Client: The target is an mRNA interferase from the Terrabacteria group: MNENISRGQIYLADLEPTIGSEQGGARPVLILQNDIGNRHSPTTIIAAITSRIYTKHILPTHYMIPSSSGLTHDSIALLEQIRVIDKSRILKYLGTLTPNDMINIDQKIVISLGINNYYI

The starting minibinder is: SEREELKRQIQKVADEIKAILDRVKDEVKGNKDDMEMYESAKSVYRNLKLVVKSPDSIGSLKVLLAAGKHRLEDLKKRFQ

Co-folded model of the target and the binder:
């Protein structure tokens, strides 16, 4: 199912195949790509989401997402696991983060991609 | 306010985690499971300290607080 995707939305996506420490399987993903790209490209850019909040090491690139955002469990957006995916991998809409959440997500992206080096 | 109270709770959990980590730092060496628990809790401690000053949403702060409390409980069970 191809949805009209927008930045800040959470979707279930099929991320197989993966290698090593990459987050795989059918997983929630956060849409990061700008909406011009989301309208016109066969691909989008996402961050992986995991529900392993009690066992995973928490990094400066992580952002906590409450289950009320459309997830089964409280979860972590992993801004160090940014990747491009084909839109055919997107299976189901789950929810949308608030603009305030996305402002904070942007800070995690800046850290993850080294955009502002004096904060490293 | 709810945000200020939440940040107070976050600071308290961070302080309690820090106290245990400092006390057991040398004790955990040589035990793989204890060292993993130590490092996991340390990672959460660092994040708790970062968000005290952040504009993170109430929902996000509550999830992090829960993650911190879970680590603190595990530390208390293992190290008293």
């Amino acid at each position: 199912m191809n949805e009209n995707i927008s930045r800040g939305q959470i979707y279930l996506a099929d991320l197989e195949p993966t290698i090593g420490s990459e987050q795989g399987g059918a997983r929630p993903v956060l849409i990061l790509q700008n909406d011009i790209g989301n309208r016109h490209s066969p691909t989008t850019i996402i961050a992986a989401i995991t529900s392993r909040i009690y066992t995973k090491h928490i990094l400066p690139t992580h952002y906590m997402i409450p289950s009320s955002s459309g997830l089964t469990h409280d979860s972590i957006a992993l801004l160090e696991q940014i990747r491009v995916i084909d839109k055919s991998r997107i299976l189901k809409y789950l929810g949308t983060l608030t603009p305030n959440d996305m402002i904070n997500i942007d800070q995690k992206i800046v850290i993850s991609l080294g955009i502002n080096n004096y904060y490293i | 306010s709810e945000r200020e109270e939440l940040k107070r709770q976050i600071q308290k959990v961070a302080d309690e985690i820090k106290a245990i980590l400092d006390r057991v730092k040398d004790e955990v060496k040589g035990n793989k499971d204890d060292m993993e628990m130590y490092e996991s809790a340390k990672s959460v401690y660092r994040n708790l300290k970062l968000v005290v000053k952040s504009p993170d949403s109430i929902g996000s702060l509550k999830v992090l607080l829960a993650a911190g409390k879970h680590r603190l409980e595990d530390l208390k069970k293992r190290f008293q």

Consultant: Every structure and binding outcome here is computed rather than measured.

Client: Does the first candidate, N47→Y + L64→M, hold the target more firmly than the starting design?

Consultant: Yes, more firmly in the prediction, and both mutations carry forward. On binder helix 2, N47 touches target I58 and hydrogen-bonds to the L59 backbone. Y47 spreads across target I58, L59, P60, H62 and M64, bonding to the H62 backbone instead. On helix 3, the new methionine keeps the contact with target M64 and adds I58, which binder S43 stops packing against. The ring's broad coverage probably helps, but this pair cannot separate the credit.

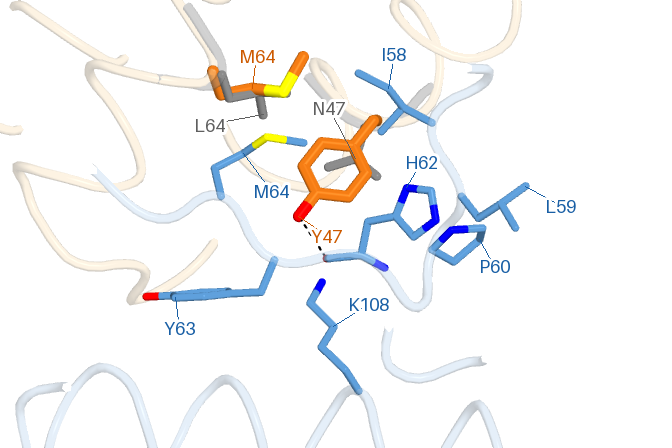
N47→Y + L64→M, with old side chains gray, new ones orange, and target residues including I58, H62 and M64 blue. The close-ups each come from a single predicted structure, whose polar contacts are dashed; the discussion ignores those that don't recur across predictions.

Client: What does A66→R do to the strength of the complex?

Consultant: It is predicted to strengthen it, and this becomes the best design so far. The helix 3 alanine only grazes target Y54, whereas arginine forms a salt bridge with target D74. Its reach and positive charge likely explain the gain.

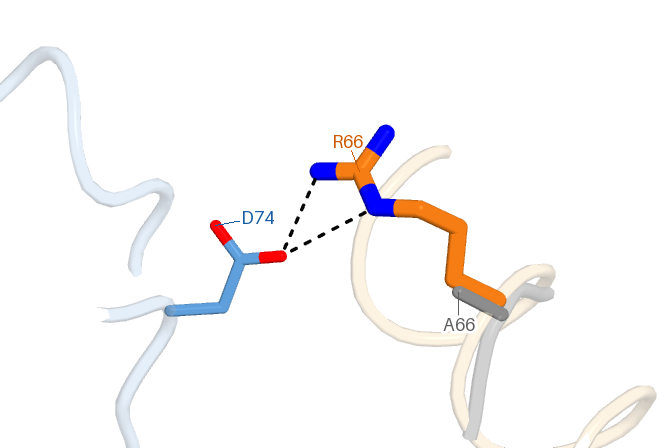
A66→R beside target D74.

Client: Give me a call on G59→I: keep, cut, or indifferent?

Consultant: Cut; predicted binding is far worse. Binder G59, on helix 3, just brushes target P66, and with isoleucine the binder has no reliable placement. There may be no room for a branched side chain here.

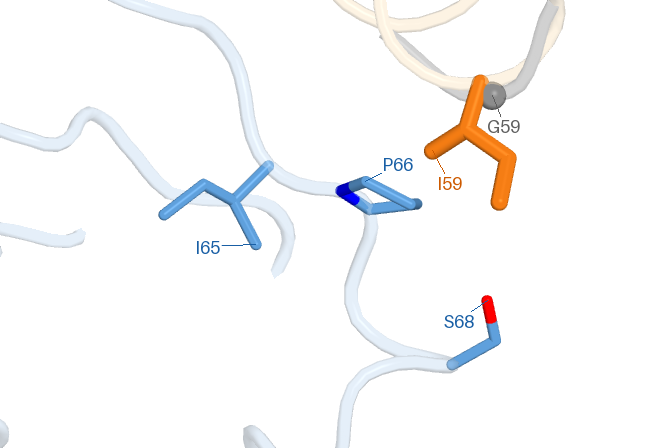
G59→I laid onto the earlier design's pose, near target I65, P66 and S68.

Client: How does R71→A affect the thermodynamic favorability of binding?

Consultant: It is expected to drop sharply. From helix 3, R71 hydrogen-bonds to the backbone of target I53, Y54 and K56, a good use of arginine's several donor groups. Alanine makes no lasting contact, and a new backbone hydrogen bond from binder P55 to target N100 does not compensate.

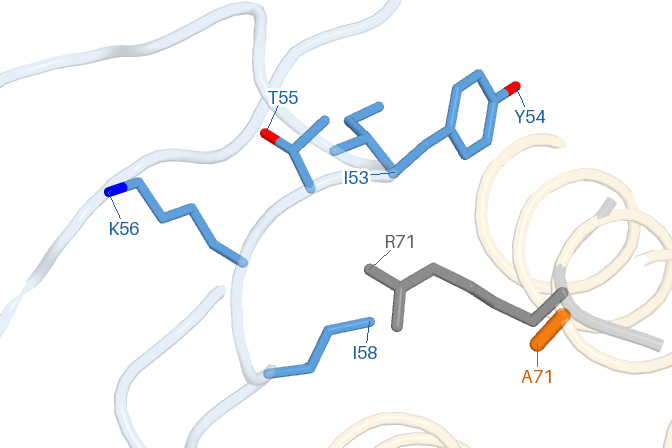
R71→A beside target I53, Y54 and K56.

Client: In which direction does S57→A + R71→G push binding?

Consultant: Steeply downward, as modelled. S57, in a binder loop, bonds through its backbone to target Y63 and through its hydroxyl to Y63 and D101; alanine merely skims that area. Glycine gives up R71's hydrogen bonds and may loosen the helix. Binder S43 also replaces S40 against target H57. Losing R71 could be enough to explain the drop, so the cost of S57→A is unknown.

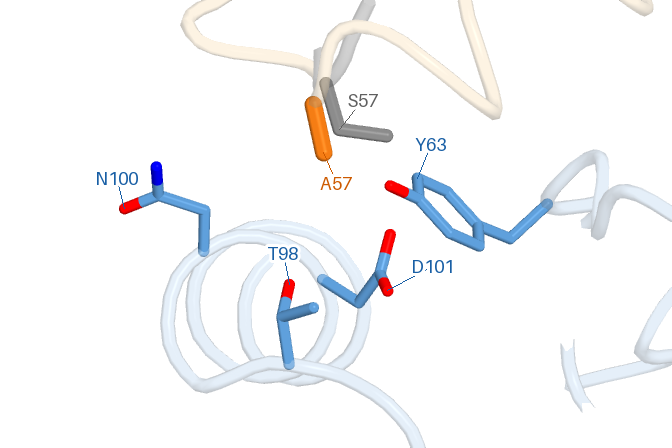
S57→A near target Y63, N100 and D101.

Client: How does S43→I stack up against the best design so far?

Consultant: Far behind on predicted binding. S43, on helix 2, hydrogen-bonds to the backbone of target I58. Isoleucine replaces the hydroxyl with bulk, and no trustworthy bound arrangement emerges. This close approach probably needs a small polar group.

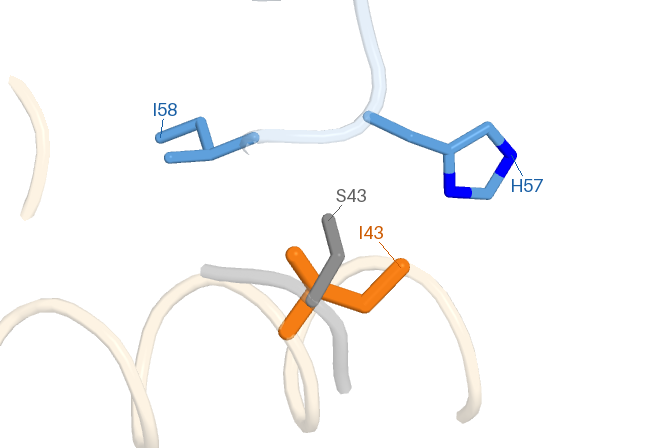
S43→I beside target H57 and I58.

Client: I'm curious whether R71→T leaves the target bound more firmly.

Consultant: No, much less firmly in the prediction. The bonds to target I53, Y54 and K56 vanish, and binder S43 again takes over from S40 at target H57. Threonine can hydrogen-bond, but seems too short to reach that loop.

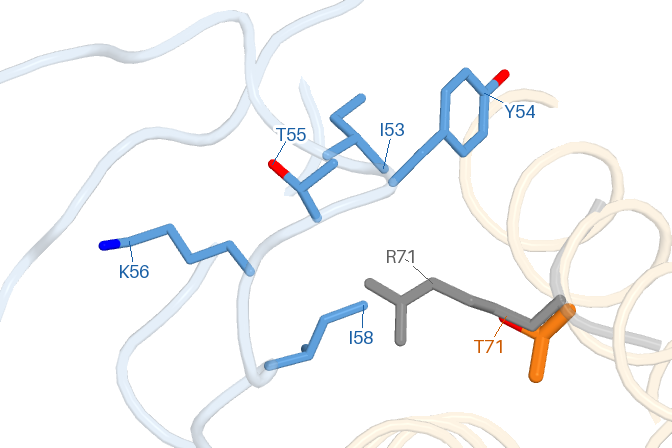
R71→T beside target I53, Y54 and K56.

Client: What does S60→I do to the complex?

Consultant: It greatly weakens the modelled complex. S60, on helix 3, nestles against target Y63 and M64 and bonds to the M64 backbone. With isoleucine, the binder's position becomes uncertain. As at binder position 43, crowding and a missing hydroxyl are plausible causes.

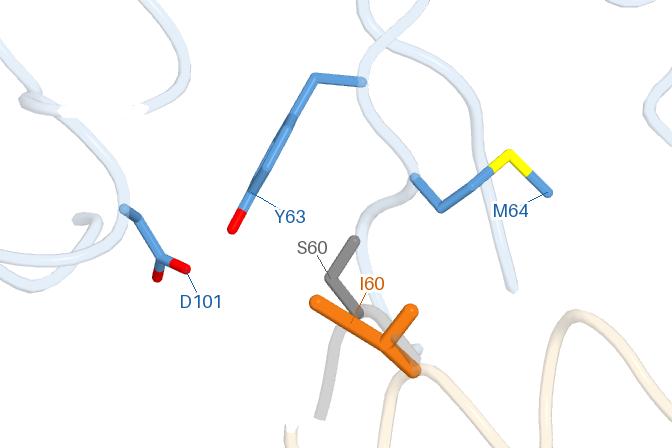
S60→I near target Y63, M64 and D101.

Client: Keep, cut, or indifferent on D56→V?

Consultant: Cut; computed binding worsens. D56, in the binder loop, rests against target Y63. Valine retains that contact and adds target N104, so the contacts don't explain the loss.

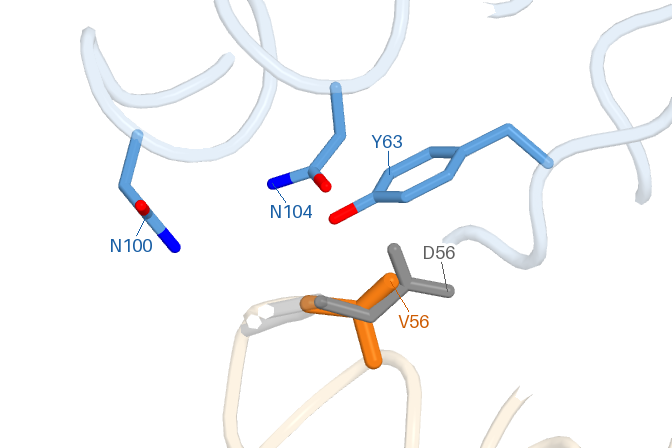
D56→V near target Y63, N100 and N104.

Client: Does E36→H make binding more or less favorable?

Consultant: Less favorable, by prediction. E36, on helix 2, hydrogen-bonds to target H57. The replacement hardly reaches H57, and binder S40 loses its contact there too. A carboxylate is probably the better partner for the target's histidine.

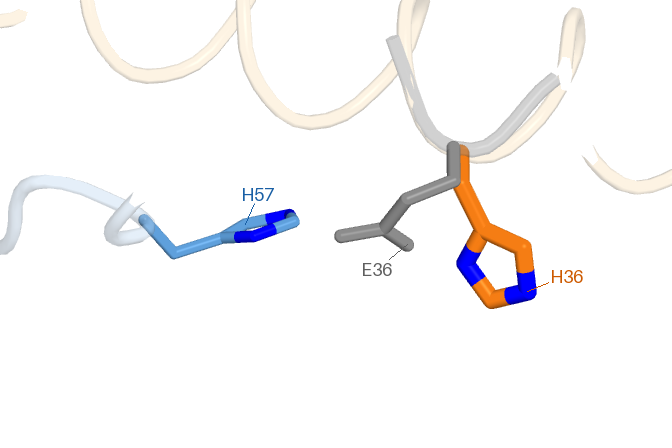
E36→H beside target H57.

Client: Which way does D56→N + H70→S move binding?

Consultant: Far downward in the model. Asparagine still meets target Y63, and the helix 3 serine, like H70, meets target Y54. Binder P55 gains a backbone bond to target N100, while binder S60 stops packing against target M64. The lost charge or the lost ring could matter, but neither mutation is isolated.

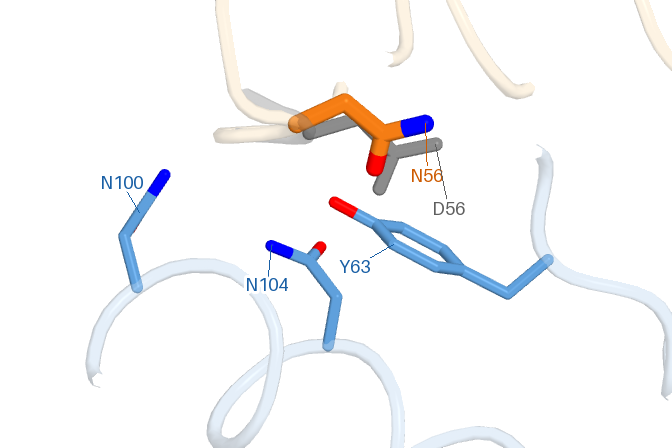
D56→N near target Y63, N100 and N104.

Client: How does the E39→F candidate compare with the best design so far?

Consultant: Roughly level on predicted binding, so E39 stays. Glutamate and phenylalanine both only graze target H57 from helix 2, and the ring finds nothing more to cover.

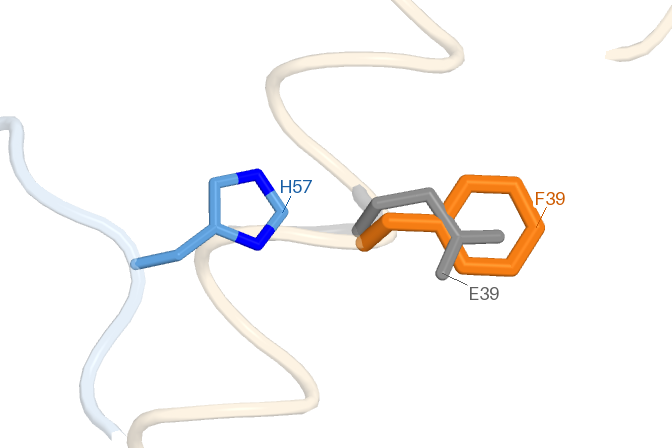
E39→F near target H57.

Client: Would E39→A hold the target more firmly?

Consultant: No, about as firmly in the prediction, and E39 again stays. Alanine has the same marginal contact with target H57. With charged, aromatic and small side chains faring alike, this position looks peripheral.

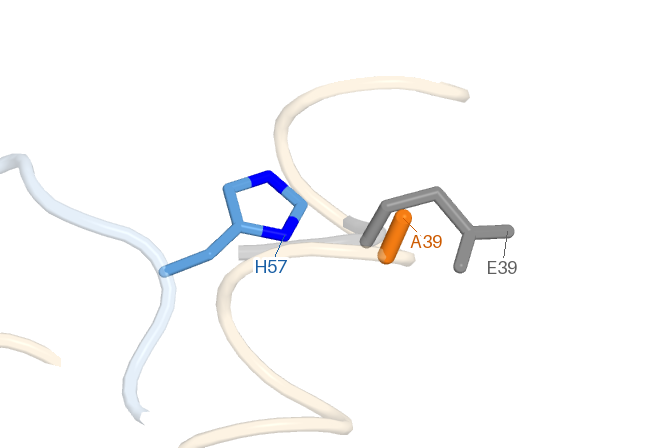
E39→A near target H57.

Client: What does M64→T in the binder do to the strength of the complex?

Consultant: It is predicted to strengthen it, and the mutation carries forward. The helix 3 methionine lies against target M64, which threonine scarcely reaches. Binder Y47 also loses its packing with target L59, and binder S60 its packing with target M64. These losses don't explain the gain, though a smaller side chain might ease crowding.

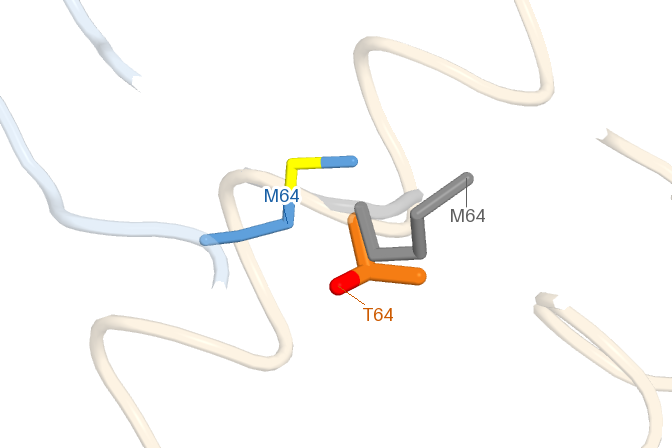
Binder M64→T beside target M64.

Client: What's your call on V63→R?

Consultant: Cut; expected binding is far worse. V63, on helix 3, fits against target M64, P66 and D74, and the arginine candidate has no dependable docked position. Despite the nearby acid, this largely nonpolar spot probably cannot fit a long charged side chain.

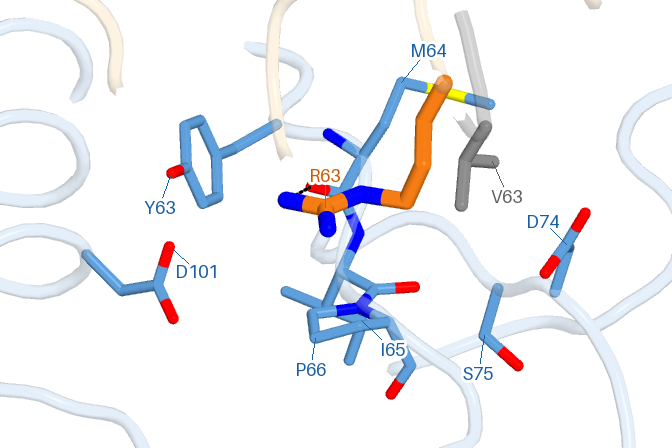
V63→R near target M64, P66 and D74.

Client: How is the favorability of binding affected by Y47→S?

Consultant: It goes down in the prediction, so Y47 stays. Tyrosine covers target I58, H62 and M64 and bonds to the H62 backbone; serine retains only I58. Binder L50 also loses target P60, although binder R71 picks up target T55. This single mutation supports a contribution from the tyrosine itself.

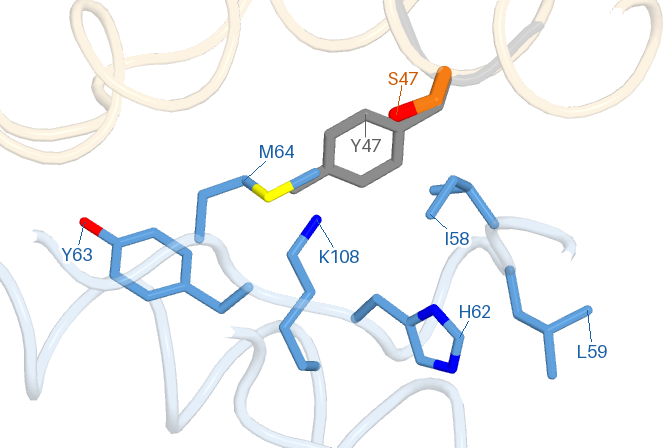
Y47→S near target I58, H62 and M64.

Client: Which design is best overall?

Consultant: The one with N47→Y + L64→T + A66→R, predicted to bind far better than the start, with a confidently modelled interface: SEREELKRQIQKVADEIKAILDRVKDEVKGNKDDMEMYESAKSVYRYLKLVVKSPDSIGSLKVTLRAGKHRLEDLKKRFQ

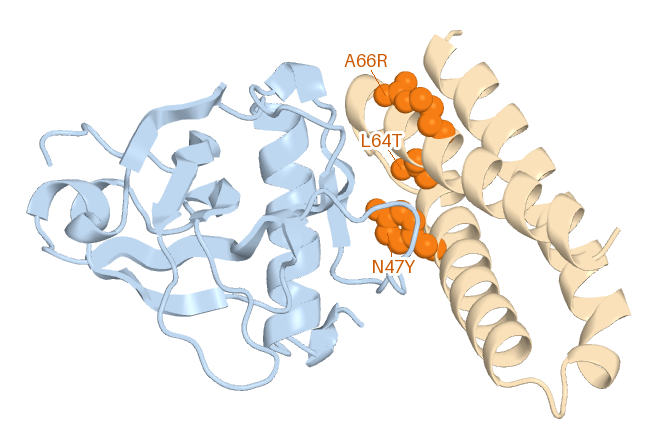
The whole final complex, with the target pale blue, the binder pale orange, and side chains that differ from the start as orange spheres.

Client: What does this target want from a binder?

Consultant: The predictions favor hydrogen bonds to its exposed backbone: a long arginine at binder position 71 for target I53, Y54 and K56, and small serines at binder 43 and 60 for target I58 and M64. They also favor tyrosine at binder 47 across target I58, H62 and M64, a compact valine at binder 63, and arginine at binder 66 to pair with target D74.

Elsewhere on the binder, they support keeping E36, D56 and G59, and prefer threonine to methionine at 64. S57 and H70 are sensible to retain, though neither is changed alone, while position 39 appears tolerant. Avoid shortening 47 or 71, and avoid added bulk at 43, 59, 60 and 63.